# Designing a minibinder for a pyridoxamine 5'-phosphate oxidase family protein

The surface this binder covers is made mostly of beta strands, with nonpolar side chains among polar and charged ones. It belongs to a pyridoxamine 5'-phosphate oxidase family protein from Amycolatopsis alkalitolerans, and the 68-residue binder meets it with two helices and the loop between them. Every structure and binding verdict here comes from computation rather than experiment.

Target sequence: MLDQSGLEILSRDECLTLLATGRVGRIVFTAGGLPAVEPVKFVCERGALWFPAQTGTDLLGAAEDGVVAFEADEFDAGLSGGWWVTVLGRAVVAEGCDLPRRRPDLSWPEFAEDAQCVRLPIEVVSGRRVKR

Starting binder: MSKAERLLRQIGLVARHMYAQGRLDDEIKRAIADLAERELRRLGEDDVRVRFTFPDGSVLEIVVRRRR

In silico complex, binder last:
Amino acid sequence: MLDQSGLEILSRDECLTLLATGRVGRIVFTAGGLPAVEPVKFVCERGALWFPAQTGTDLLGAAEDGVVAFEADEFDAGLSGGWWVTVLGRAVVAEGCDLPRRRPDLSWPEFAEDAQCVRLPIEVVSGRRVKR
Amino acid sequence: MSKAERLLRQIGLVARHMYAQGRLDDEIKRAIADLAERELRRLGEDDVRVRFTFPDGSVLEIVVRRRR
């Protein structure tokens, strides 16, 4: 199905499939009454997004305290192809998160410092893809 | 700022972002409203009515009605 601009409207399953290929996204949250955006490396597995948040940061505070948004995208050169997905859900600090084991191809220096693992269930998801 | 106010600001931020990208249809609005109601109840809020109005005149409404 296409929207009015001719972009492919993604199903939930298509969004999850694309998120599983992603490496970097952005957490969007409110800090001190203002919008904040923080890039994170992430893993999409088990119906959730998993990412590190360092102790003492506004990101961890937001993740401990409620609903956050996440967005990931990927575009080719010239923007002739690509996709983007937005997620909204209630984040929680997770135990047993093993991001270095799950994505050993990525660097996780956050865990050499006092970082926590955050799970963001994919509760609301919406995405688009450039059709050809 | 209260936890409920932070939640509603976050909802508003995300909904307006989705609207600007053409991704805020009625199905997504219902999902956001359901999520928001659940979270407001978890925070102890009752009797809440909040409306987010968009440039095309459409509305996202979040309602928590008091229960016994």

Each round changes the incumbent, the best design so far, and is judged against it.

## Round 1

Does I32->V with E39->A weaken or strengthen the predicted association?

Result: Weakens it greatly. In the incumbent's second helix, I32 rests on the target's L88 and V124, while E39 touches V67 and forms a salt bridge with R90. Both replacements are smaller, and alanine has no charge. The variant has no reliable docked position, and either change could be responsible.

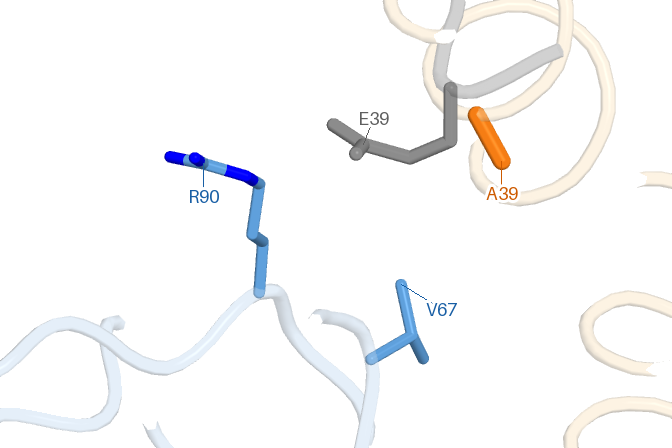
Binder change E39->A near target V67 and R90, with the variant laid onto the incumbent's pose (old side chain gray, new one orange, target residues blue). Each close-up shows one of several predicted models, with close polar atoms joined by dashes; the text follows the consensus of the predictions, so the two can differ.

## Round 2

Does M1->V favour binding or disfavour it?

Result: Neither, by prediction, so the starting design stays. M1, at the binder's tip, only grazes the target's G33, and valine makes no lasting contact. Binder H17 also loses its packing against target E71, at no evident cost.

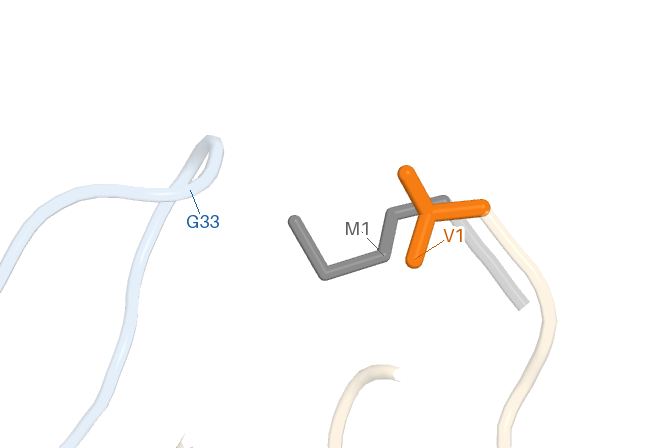
Binder change M1->V, with target G33.

## Round 3

What is the predicted binding consequence of R38->Y?

Result: Decline, and a steep one. From the second helix, binder R38 forms a salt bridge with target E123. Tyrosine replaces a flexible, positive side chain with a neutral ring, and the complex becomes uncertain. The lost charge pair probably contributes.

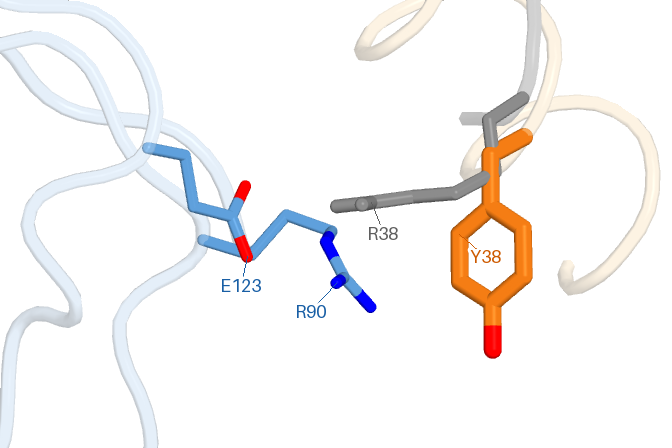
Binder change R38->Y, with target R90 and E123.

## Round 4

What is the call on E39->D: keep, cut or indifferent?

Result: Cut; predicted binding is much worse. Aspartate keeps the negative charge but is one carbon shorter, and no dependable pose emerges. This suggests that the binder needs glutamate's length to lie against the target's V67 and reach R90.

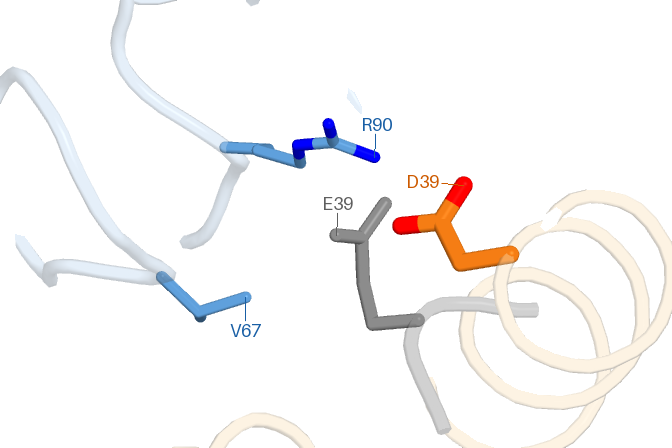
Binder change E39->D, with target V67 and R90.

## Round 5

Is the variant with K3->V and Q10->Y expected to bind worse than the incumbent?

Result: Yes, far worse. Both sit in the first helix, where K3 brushes the target's D65 and Q10 lies against F29 while hydrogen bonding to the T30 backbone. Valine removes a charge, and tyrosine's rigid ring may fit poorly. With the variant's placement unresolved, neither explanation can be confirmed.

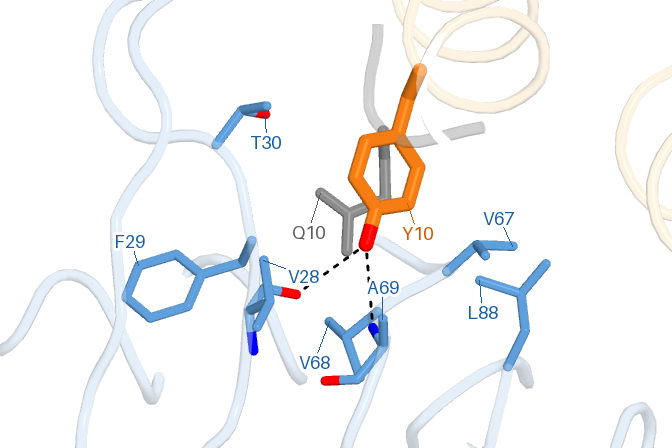
Binder change Q10->Y, with target residues including V28, F29, T30 and V67.

## Round 6

Does Q10->A with R23->D reduce the binder's affinity?

Result: Yes, predicted affinity falls. R23, in the binder's connecting loop, lies across the target's W84 and S126 through R128. It pairs with E71 and hydrogen bonds to T86 and, through its own backbone, to S126. Aspartate is short and could repel E71, while alanine at 10 offers F29 little. The variant docks uncertainly, and the two effects cannot be separated.

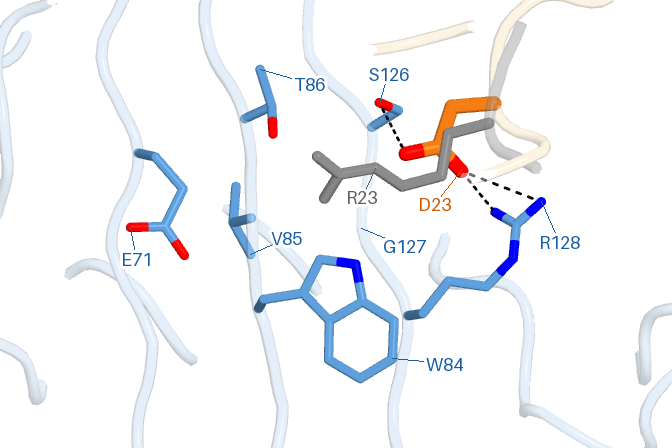
Binder change R23->D, with target residues including E71, W84, T86 and S126.

## Round 7

Does A31->S with L35->I weaken or strengthen the modelled association?

Result: Weakens it. In the second helix, A31 meets the target's V124 and L35 meets L88. Serine brings a hydroxyl to a nonpolar contact, and isoleucine branches closer to the backbone than leucine. Either might spoil the fit, but there is no trustworthy pose to show which.

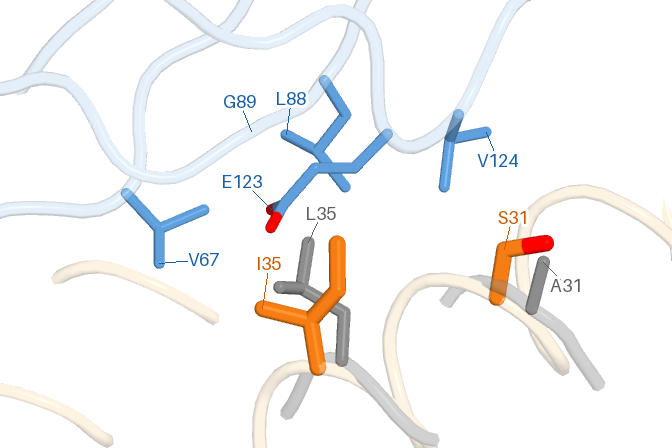
Binder changes L35->I and A31->S, with target residues including V67, L88 and V124.

## Round 8

Does R38->M favour binding or disfavour it?

Result: Disfavours it, by prediction. Methionine is long and flexible like arginine, but cannot form a salt bridge with target E123, and the binder's position becomes doubtful. With two quite different neutral replacements faring poorly, positive charge looks important here.

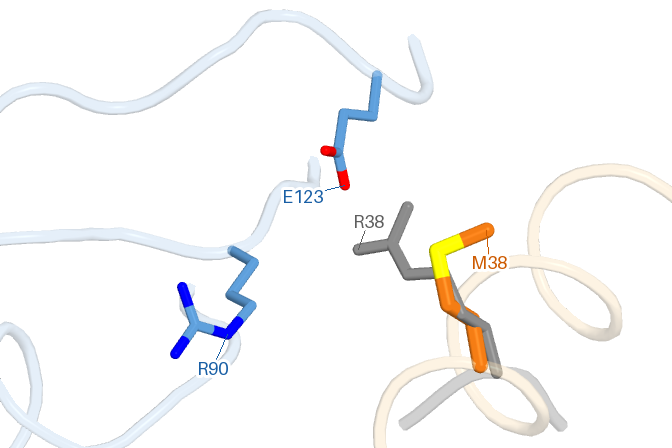
Binder change R38->M, with target R90 and E123.

## Round 9

What verdict describes the predicted effect of R23->E with E39->R?

Result: Decline. The changes reverse the binder's charge in two salt bridges, so that in the incumbent's arrangement E23 would face target E71 and R39 would face target R90. No convincing complex forms in the model. Repulsion at either site is a plausible cause.

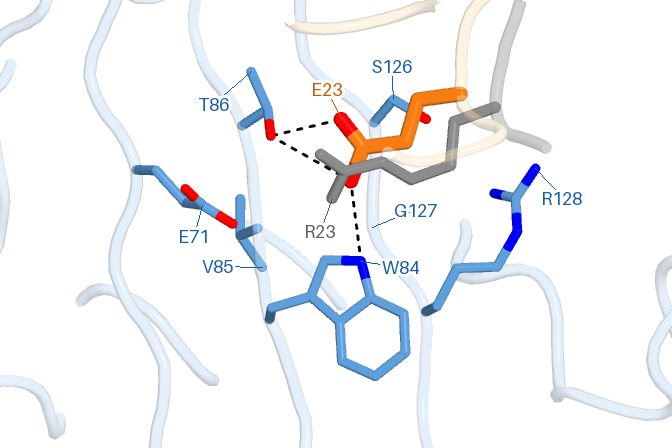
Binder change R23->E, with target residues including E71, W84, T86 and R128.

## Round 10

Keep, cut or indifferent on R6->Q with G22->I?

Result: Cut; expected binding drops sharply. R6, in the first helix, forms a salt bridge with target D65, which glutamine cannot do. G22 hydrogen bonds through its backbone to target R128, and isoleucine may resist the loop shape that glycine allows. The variant finds no clear seat, and the blame could lie with either.

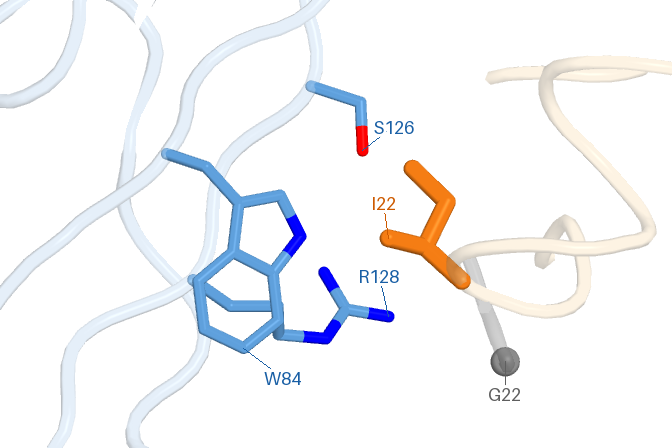
Binder change G22->I, with target W84, S126 and R128.

## Round 11

Is the Q21->T variant predicted to bind worse than the incumbent?

Result: No, far better, and it becomes the incumbent. Q21, at the end of the first helix, only skims the target's W84, and threonine has no persistent contact. Nearby, binder R23 gains a hydrogen bond to the target's S126 backbone. The smaller side chain may help the loop settle, though the contacts hardly explain so large a gain.

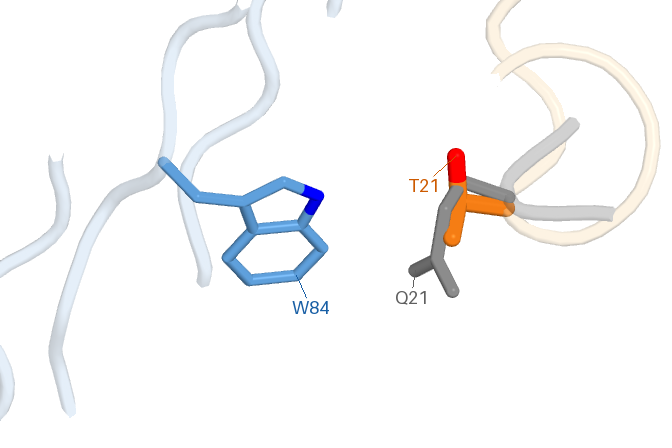
Binder change Q21->T, with target W84.

## Round 12

Does R23->M reduce affinity for the target?

Result: No, predicted affinity rises, and M23 is carried forward alongside T21. Methionine gives up arginine's salt bridge with target E71 and its side-chain hydrogen bonds to T86 and S126. It still lies across W84 and S126 through R128, and its own backbone still bonds to S126. Binder L35 also gains contact with target E123.

Arginine's long stem may therefore matter more than its charge. Methionine covers similar ground without the cost of stripping water from a charged tip.

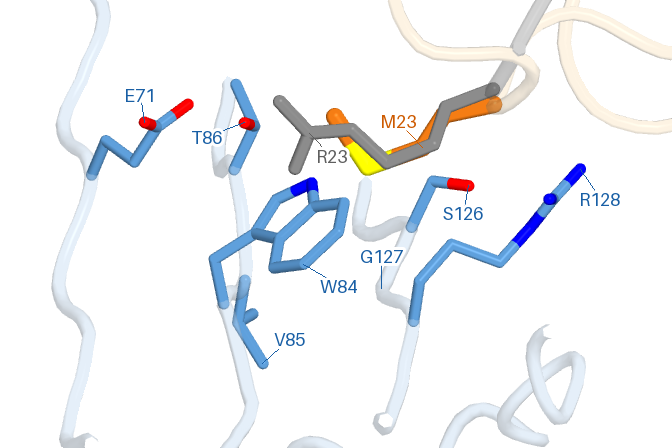
Binder change R23->M, with target residues including E71, W84, S126 and R128.

## Round 13

Does Q10->A with H17->R weaken or strengthen the computed association?

Result: Weakens it severely. In this incumbent, Q10 touches the target's F29 and V67 and hydrogen bonds to T30 and the V28 backbone; alanine merely brushes V67. Further along the first helix, R17 trades histidine's hydrogen bond to target E71 for a salt bridge and meets V28. Binder L35 loses contact with V67 and E123. The new charge pair does not rescue the variant, though neither change is tested alone.

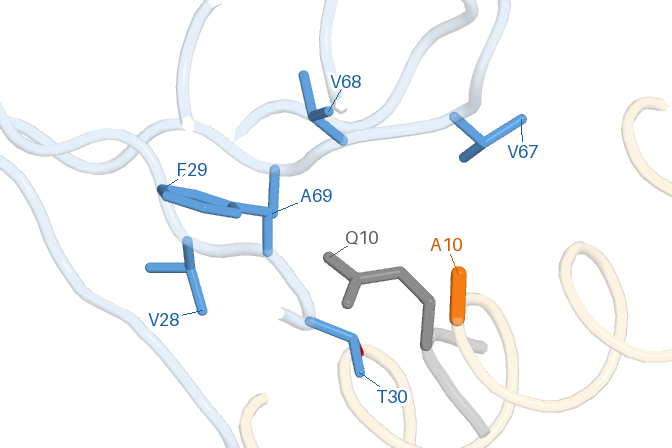
Binder change Q10->A, with target residues including V28, F29, T30 and V67.

## Round 14

Does M23->E with E39->F favour binding or disfavour it?

Result: Strongly disfavours it, by prediction. Glutamate would put negative charge where methionine covers the target's W84, near E71. Phenylalanine would remove the salt bridge with target R90. Both are plausible liabilities, and the binder cannot be placed with confidence.

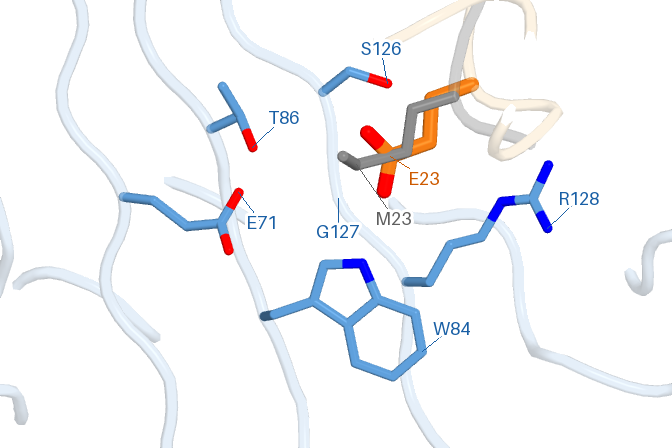
Binder change M23->E near target E71, W84 and R128, with the variant laid onto the incumbent's pose.

## Round 15

What do Q10->M and A31->R do to predicted binding?

Result: Improvement, and both join the incumbent. M10 keeps contact with the target's F29 while giving up glutamine's hydrogen bonds and its contact with V67. R31 rests on V124, as alanine did. Binder H17 gains a hydrogen bond to target T86, and T21 gains a backbone one to R128. Flexible methionine may suit the aromatic F29, but the credit belongs to the pair.

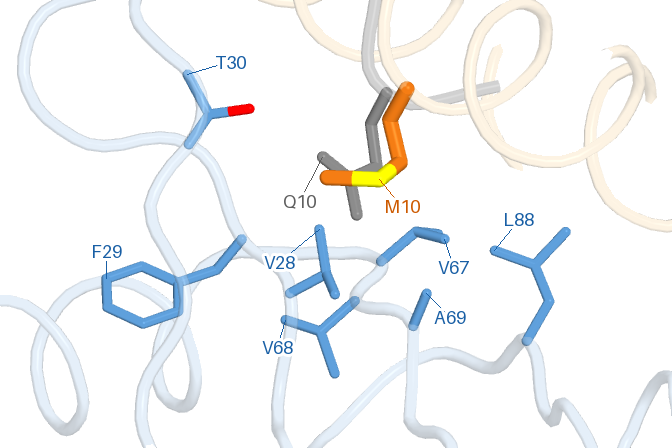
Binder change Q10->M, with target residues including V28, F29, T30 and V67.

## Round 16

What is the call on L35->A: keep, cut or indifferent?

Result: Cut; modelled binding is far poorer. Binder L35 now nestles among the target's V67, L88, E123 and V124, and alanine yields no credible pose. Removing most of the side chain probably leaves a hollow in this largely hydrophobic contact.

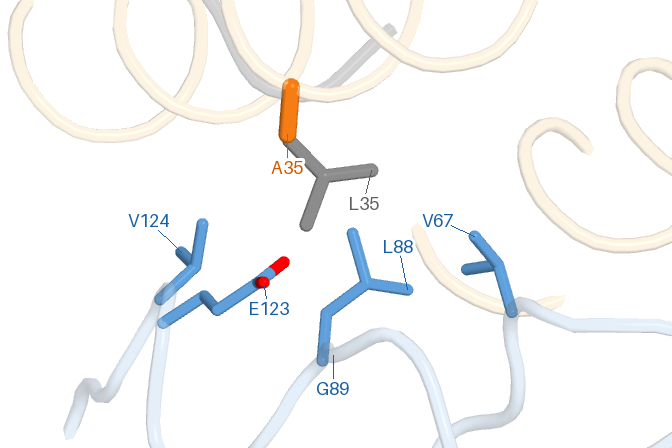
Binder change L35->A, with target residues including V67, L88, E123 and V124.

## Round 17

Is the variant with I28->E and E39->D expected to bind worse than the incumbent?

Result: Yes, much worse. Binder I28, in the second helix, leans on target S126, and glutamate would bring charge into that contact. Aspartate again shortens the partner of target R90, and the docking is unreliable. Since E39->D was very costly alone in round 4, this says little about position 28.

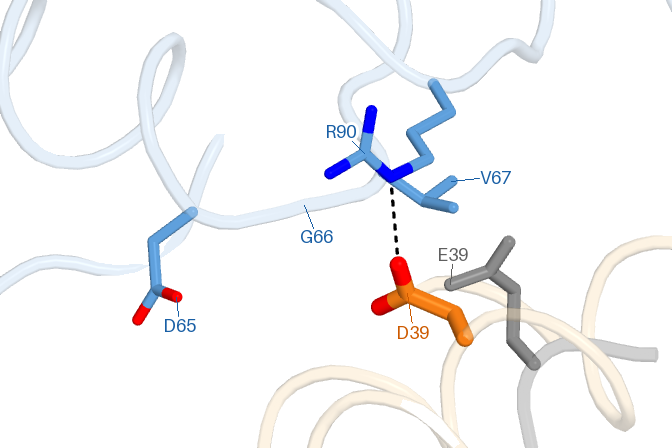
Binder change E39->D, with target D65, G66, V67 and R90.

## What this target wants

The best design is that of round 15, carrying Q10->M, Q21->T, R23->M and A31->R. Its interface is confidently modelled, and it is predicted to bind far better than the start.

Final binder: MSKAERLLRMIGLVARHMYATGMLDDEIKRRIADLAERELRRLGEDDVRVRFTFPDGSVLEIVVRRRR

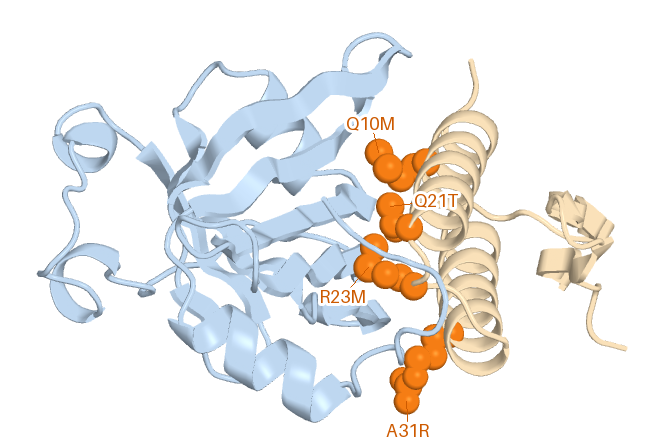
The final complex, with the target pale blue, the binder pale orange and side chains that differ from the start as orange spheres.

The predictions favour nonpolar side chains over the target's strands, above all binder L35 against V67, L88 and V124. Binder L7, V14, M18, I28 and I32 extend that cover and H17 hydrogen bonds to E71 and T86, though none is tested alone.

Around the binder's loop, they favour threonine over glutamine at 21 and long, neutral methionine at 23 against the target's W84, with the backbone of 21 to 23 bonding to R128 and S126. M10 against F29 and R31 against V124 are favoured as a pair.

Two salt bridges appear worth preserving: binder R38 with target E123, and full-length glutamate at 39 with target R90.

The clearest things to avoid are shrinking L35, neutralising R38 and shortening E39. Acidic residues at 23, alanine or tyrosine at 10 and isoleucine at 22 are also suspect, though they appear only alongside other changes.